# Designing a nanobody against an elapid saposin B-type protein

The target was a saposin B-type domain-containing protein from Elapidae.

Target sequence: PHLVCDICKKVVQLAENMVENNNTEEQIIHQMVNVCYMLPHEVIPQCRDFVNSYGMAVLIMLLDATKPESVCIRFHFCPEDVSLSTSRCSYLFYIFCL

Starting nanobody, numbered sequentially along the chain: QVQLQESGGGLVQAGGSLRLSCAASRSLDDRSAINWYRQPPGMQRELVATIFPNDITNYADSVKGRFTISRDRARNTVYLQMNSLKPEDTGVYYCNARVLGRGSVRLRDYWGQGTQVTVSS

Modelled complex:
């Protein structure tokens, strides 16, 4: 139930770091796709679909100074109470929660 | 370069509605945030609403539930529907496009001329 939220958070975390380091749009989008292929095989298609559908929106929101923690909430992938989301990590727990 | 043209402002009684339009000279949908700002008399310009790619929206607390930002991609136009207007909504409303240029790490700002909204009691 939280898979898309976890994917979104990971993509946003990557993008935020790259924006702070003055990476270009092309570099950031490329790395968003690459991070998907570091995930377990069964979730790669959903991650790839997320990046294809929302990657540019994530980038534009971050460049427009949207707080990173708000991005995934505004997509309605994560609940507004982020603490509940993190306390119930998905089966990706060992990959993202550590 | 992007040119923006606002329309739809005017005088309206409190409780009334107005719809503002912001027509862009070209499509901005996938590479931009489109903002509505307002400048009340004698005050600083403040952000009112934003529409992002995929129609993700954000609103200032003072307008939530009363204002709705939307767009018509075929006409390259963004709208601000303003309902339940209050005298404190009075000001000059500006359309702003923040556009990501090819190879850039920052958004470039383009502004319209502004349209006056006056809400009388």
């Amino acid at each position: 139930p939280h898979l898309v939220c976890d994917i979104c958070k990971k993509v946003v975390q990557l993008a935020e770091n790259m924006v702070e380091n003055n990476n270009t749009e092309e570099q950031i989008i490329h790395q968003m796709v690459n991070v998907c292929y570091m995930l377990p095989h069964e979730v790669i298609p959903q991650c790839r679909d997320f990046v294809n559908s929302y990657g540019m929106a994530v980038l534009i929101m971050l460049l427009d100074a949207t707080k990173p923690e708000s991005v995934c909430i505004r997509f309605h992938f994560c609940p507004e109470d982020v603490s509940l989301s993190t306390s119930r990590c998905s089966y990706l727990f060992y990959i993202f929660c550590l | 370069q992007v040119q923006l043209q606002e329309s739809g402002g005017g005088l309206v009684q409190a409780g009334g509605s107005l719809r503002l339009s912001c027509a862009a000279s070209r499509s901005l949908d996938d590479r931009s945030a489109i903002n509505w700002y307002r400048q009340p008399p004698g005050m600083q310009r403040e952000l009112v609403a934003t529409i992002f790619p995929n129609d993700i929206t954000n609103y200032a607390d003072s307008v939530k539930g009363r204002f709705t930002i939307s767009r018509d991609r075929a006409r390259n136009t963004v709208y601000l529907q303003m309902n339940s207007l209050k005298p404190e909504d009075t000001g000059v409303y500006y359309c702003n496009a923040r556009v990501l240029g090819r190879g850039s790490v920052r958004l470039r700002d383009y502004w319209g001329q502004g349209t006056q909204v006056t809400v009388s009691s």

All structures and effects described here came from computational prediction, and none was measured.

## CDR1 and CDR3 at the target's acidic residues

Arg31Thr + Leu107Gln made the modelled interaction much weaker than that of the starting design. Arg31 had formed a salt bridge with target Glu25, and Leu107 had rested against target Leu63 and Asp64. The variant could not be placed reliably, perhaps because it gave up both a charge pair and a hydrophobic contact.

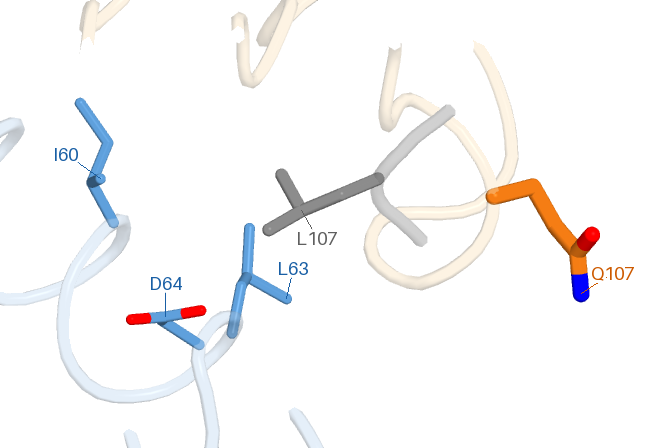
Leu107Gln beside target Ile60, Leu63 and Asp64, with the old side chain gray, the new one orange and target residues blue. Here and below, any dashes link polar atoms that lie close in one sampled model; the description keeps to bonds found in a majority of the models.

Arg98Val + Ser104Gly was predicted to be severely damaging, leaving no dependable pose. Ser104 had only brushed target Thr24 and Glu25, whereas Arg98 had paired with target Asp64. Valine cannot make that salt bridge, so it was the likelier cause.

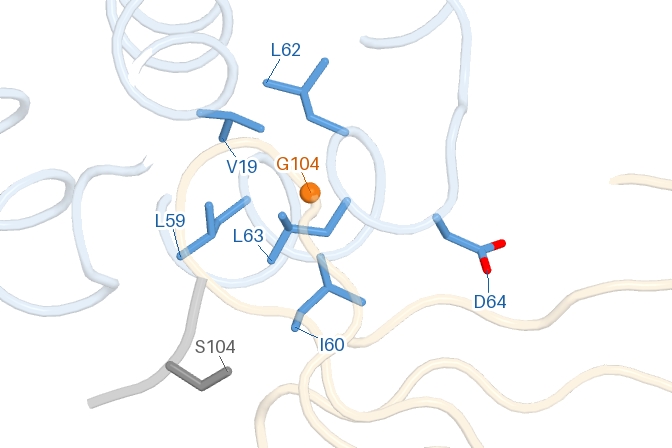
Ser104Gly, overlaid on the earlier pose, with target Leu59, Ile60 and Leu63.

With Arg31Lys + Arg98Lys, predicted affinity was essentially unchanged. Both lysines kept the salt bridges, and Lys31 also touched target Met56, suggesting that positive charge mattered more than arginine's particular shape. The starting design remained the best so far.

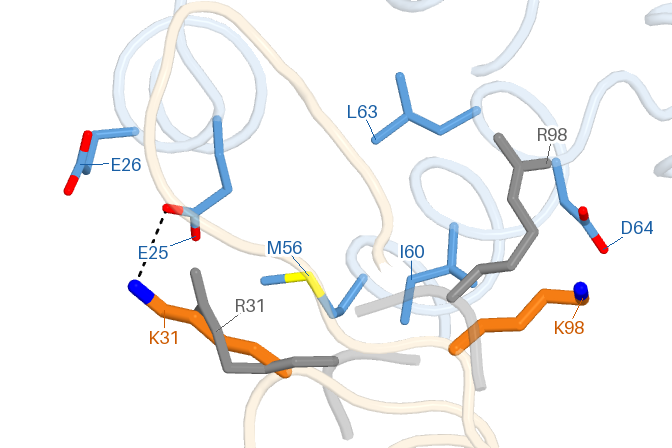
Arg31Lys + Arg98Lys with target Glu25, Met56 and Asp64.

## The rim of the interface

Asn54Gly + Val105Ala strengthened the modelled interaction and became the best design so far. In CDR2, Gly54 gave up a hydrogen bond to the backbone of target Ser53, while Ala105 touched target Leu63 instead of Asn22, Asn23 and Thr24. The binder's Pro53 and Ile56 picked up target Met56 and Tyr54, respectively. Smaller side chains may have let the loops settle differently, though the contacts did not clearly explain the gain.

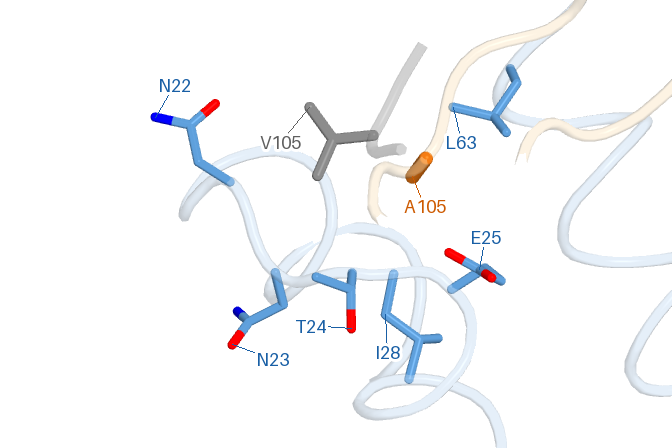
Val105Ala among target Asn22, Asn23, Thr24 and Leu63.

Predicted affinity fell sharply with Asp30Trp + Ser32Asp + Ser104Tyr + Leu107Val, and no reliable complex emerged. The first three positions had only grazed the target, while Leu107 had lain against target Ile60, Leu63 and Asp64. Added bulk at the rim or valine's shorter reach could have been responsible.

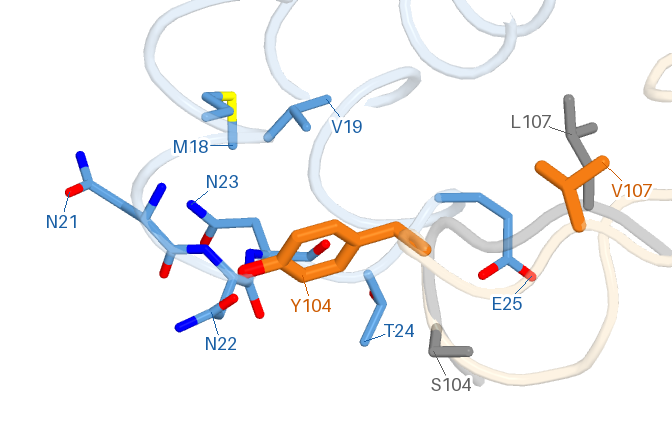
Leu107Val + Ser104Tyr, overlaid on the earlier pose, with target Asn22, Asn23, Thr24 and Glu25.

Ser32Val + Ile56Val + Asn58Tyr + Ala105Ile was far less likely to bind, by the model, which found no convincing placement. Ile56 had packed against target Tyr54 and Phe75, and Asn58 had hydrogen-bonded to target Arg74. Disturbing both may have loosened CDR2, although the other mutations could also have contributed.

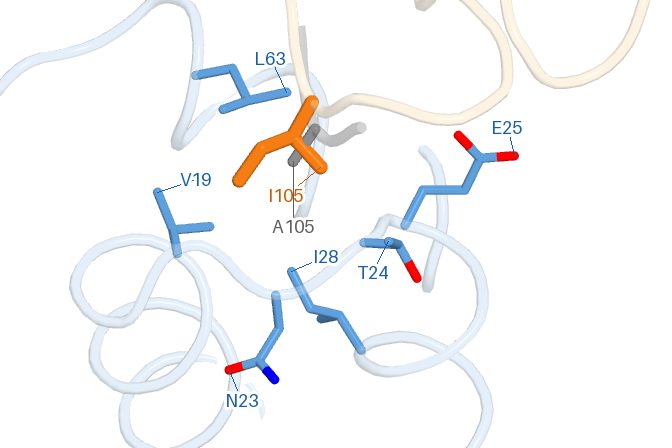
Ala105Ile near target Thr24, Glu25 and Leu63.

Asp30Glu + Gly103Glu decreased predicted affinity. Position 30 still just reached target Met56, but position 103 lost its backbone hydrogen bond to target Glu25 and merely grazed Thr24. A carboxylate so close to Glu25 was probably unwelcome.

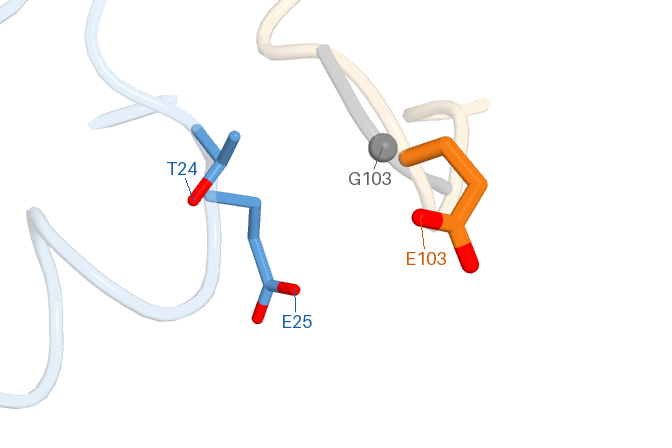
Gly103Glu beside target Thr24 and Glu25.

## CDR2 and CDR3 on the target's helices

Ile56Leu + Asn58Asp was predicted to be advantageous and was carried forward. Leu56 kept target Tyr54 and Phe75 and also reached Phe77, while Asp58 replaced the hydrogen bonds to target Arg74 with a salt bridge. The binder's Phe52 gained target Ala57. Fuller packing against the aromatic residues and a complementary charge were both plausible contributors.

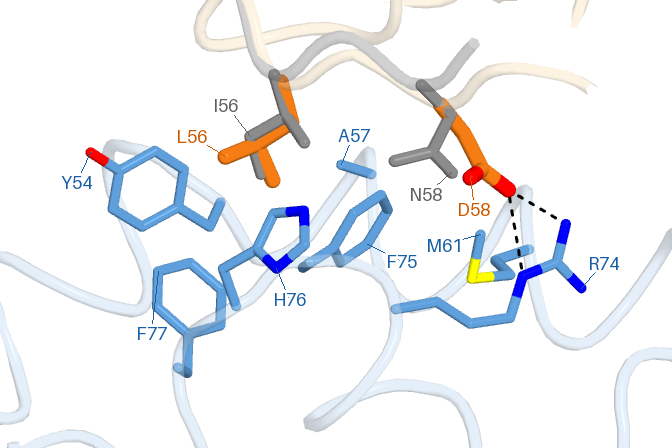
Ile56Leu + Asn58Asp with target Tyr54, Arg74, Phe75 and Phe77.

The modelled interaction became far weaker with Asp58Gly + Leu100Met + Gly101Asp + Leu107Ser. No trustworthy pose remained, but the mutations removed the partner of target Arg74, put an acid near target Glu25 and replaced both leucines that had covered the target helix from Met56 to Leu63. Any of these could have hurt.

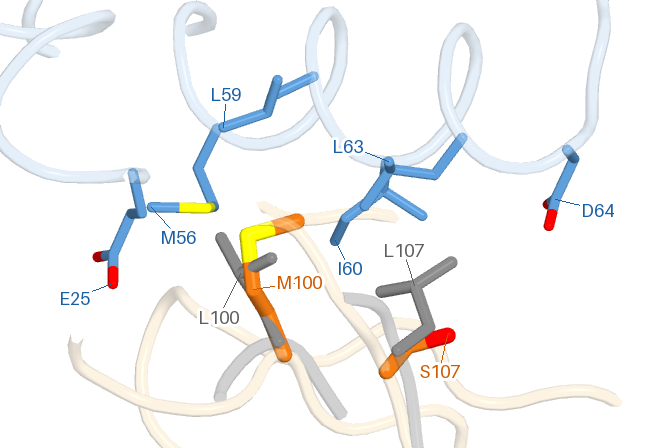
Leu100Met + Leu107Ser with target Met56, Leu59, Ile60 and Leu63.

Phe52Ile + Gly103Leu also caused a large drop in predicted affinity, with the pose left uncertain. Phe52 had spanned target Ala57, Ile60, Met61 and Phe75, a surface that isoleucine might not cover. Leucine may also have crowded the close approach of the binder's backbone to target Glu25.

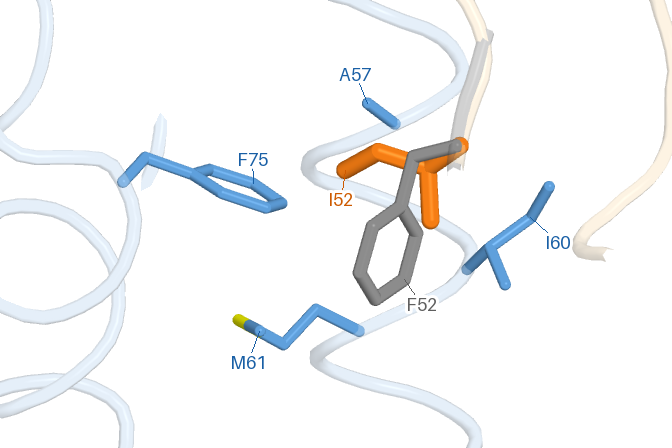
Phe52Ile, overlaid on the earlier pose, with target Ala57, Ile60, Met61 and Phe75.

Gly54Asn + Leu56Ile + Ser104Asn + Ala105Val was predicted to be very damaging. Asn54 regained its hydrogen bond to target Ser53, and Val105 added target Thr24 and Glu25. However, Ile56 no longer reached target Phe77, and Asn104 lost the backbone hydrogen bond that Ser104 had by then formed with Glu25. The binder's Phe52, Pro53 and Leu100 each lost some packing, suggesting that contacts at the rim came at the expense of the centre.

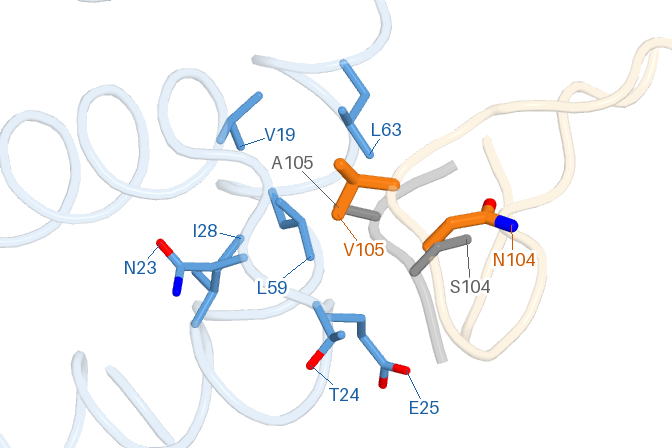
Ala105Val + Ser104Asn near target Thr24, Glu25 and Leu63.

Leu28Ile + Asp58Glu + Leu100Val + Arg102Ile increased predicted affinity, giving a new best design so far. Glu58 preserved the salt bridge to target Arg74, and Val100 kept target Glu25 and Met56 while exchanging Leu59 for Ile60. Position 28 still made no lasting contact, and position 102 still only skimmed Glu25. These modest shifts did not reveal which mutation helped.

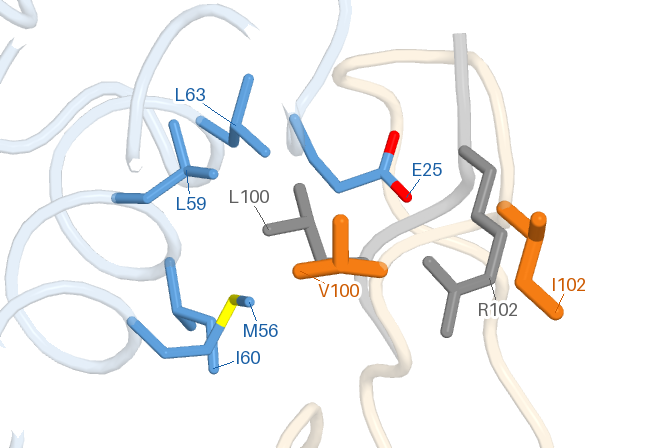
Leu100Val + Arg102Ile, with the old binder overlaid on the new pose, near target Glu25, Met56, Leu59 and Ile60.

## The hydrophobic centre and neighbouring CDR1

By the model, Phe52Val + Pro53Tyr + Glu58Trp + Gly103Lys was much less likely to bind and had no credible pose. Pro53 had nestled against target Met56, Ala57 and Ile60, where tyrosine may have been too large. The variant also removed the binder's Phe52 ring and its charged partner for target Arg74.

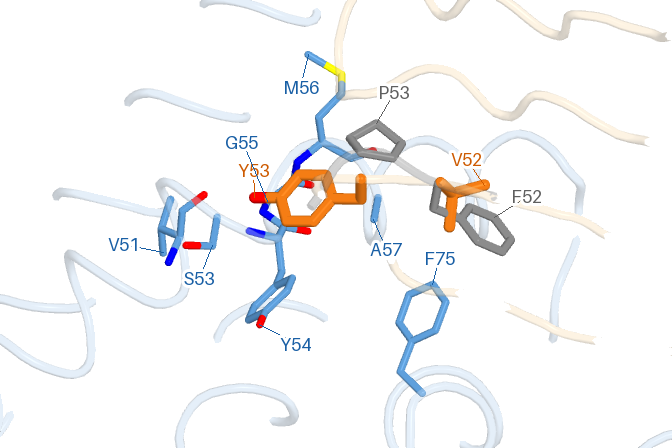
Pro53Tyr + Phe52Val, overlaid on the earlier pose, with target Met56, Ala57 and Phe75.

Arg31Met + Leu56Ile + Glu58Tyr + Val100Met greatly weakened the modelled interaction, and the binder could not be positioned with confidence. Neutral residues could not sustain the salt bridges to target Glu25 and Arg74, and isoleucine at 56 had previously fallen short of target Phe77. These costs probably compounded.

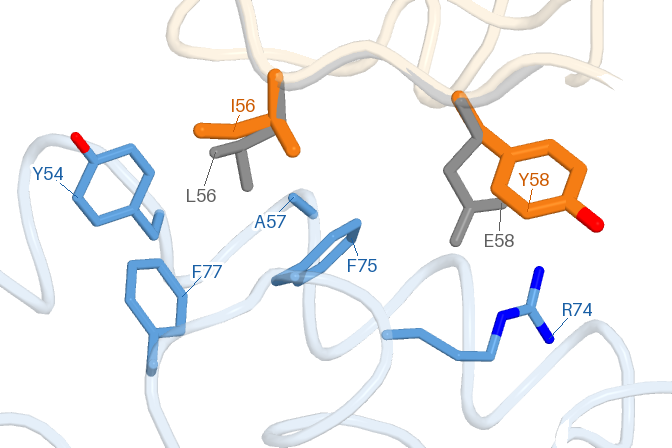
Leu56Ile + Glu58Tyr, overlaid on the earlier pose, with target Tyr54, Arg74, Phe75 and Phe77.

For Asp30Leu + Ser32Arg, predicted affinity decreased steeply, again without a settled pose. The original residues had only lightly touched target Met56 and Ile60, so lost contacts explained little. Arginine may have fitted poorly beside Ile60, or the mutations may have reshaped the loop carrying the binder's Arg31.

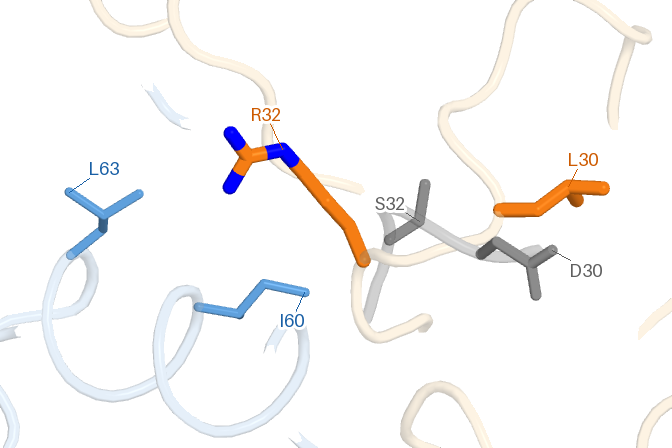
Ser32Arg + Asp30Leu, overlaid on the earlier pose, with target Ile60 and Leu63.

Ala33Arg + Pro53Leu + Ile102Lys + Arg106Leu was predicted to be highly damaging and gave no reliable arrangement. Positions 102 and 106 had been peripheral, but Ala33 and Pro53 had both sat against target Ile60. Enlarging those two plausibly crowded the centre.

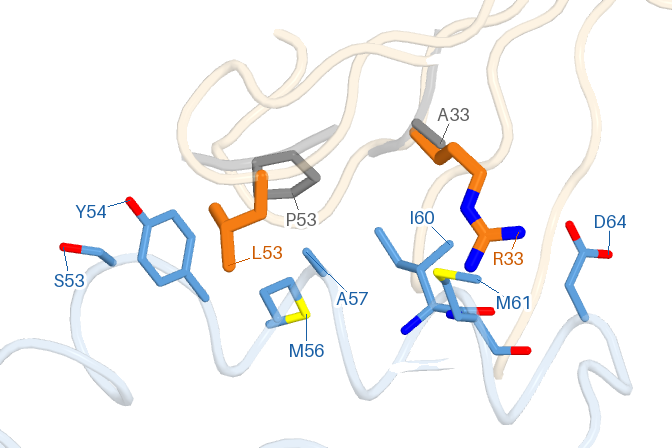
Pro53Leu + Ala33Arg, overlaid on the earlier pose, with target Met56, Ala57 and Ile60.

## What the target wants from a binder

The best design overall carried Leu28Ile + Asn54Gly + Ile56Leu + Asn58Glu + Leu100Val + Arg102Ile + Val105Ala. Its interface was confidently modelled, and its predicted affinity was far above that of the starting nanobody.

Final sequence: QVQLQESGGGLVQAGGSLRLSCAASRSIDDRSAINWYRQPPGMQRELVATIFPGDLTEYADSVKGRFTISRDRARNTVYLQMNSLKPEDTGVYYCNARVVGIGSARLRDYWGQGTQVTVSS

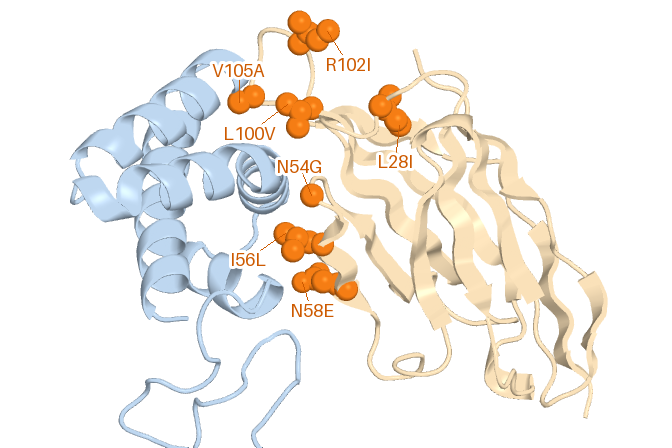
The whole final complex, with the target pale blue, the binder pale orange and side chains that differ from the start as orange spheres.

The predictions favored a close-fitting hydrophobic centre. On the binder, this meant compact Ala33 and Pro53, aromatic Phe52, and aliphatic Val100 and Leu107 against the target helix bearing Met56, Ala57, Ile60, Met61 and Leu63. Leucine at 56 extended the packing to target Tyr54, Phe75 and Phe77.

Around that centre, they favored complementary charges: arginine or lysine at binder positions 31 and 98 for target Glu25 and Asp64, and aspartate or glutamate at 58 for target Arg74. Small residues suited the rim, with Gly54, Ala105, and Gly103 and Ser104 offering their backbones to target Glu25.

The predictions argued against neutralizing those charges, placing acids near target Glu25, shrinking the binder's Phe52 or Leu107, and adding bulk at 32, 33, 53 or 103. Because every variant combined mutations, each of these preferences remained an inference from groups of changes.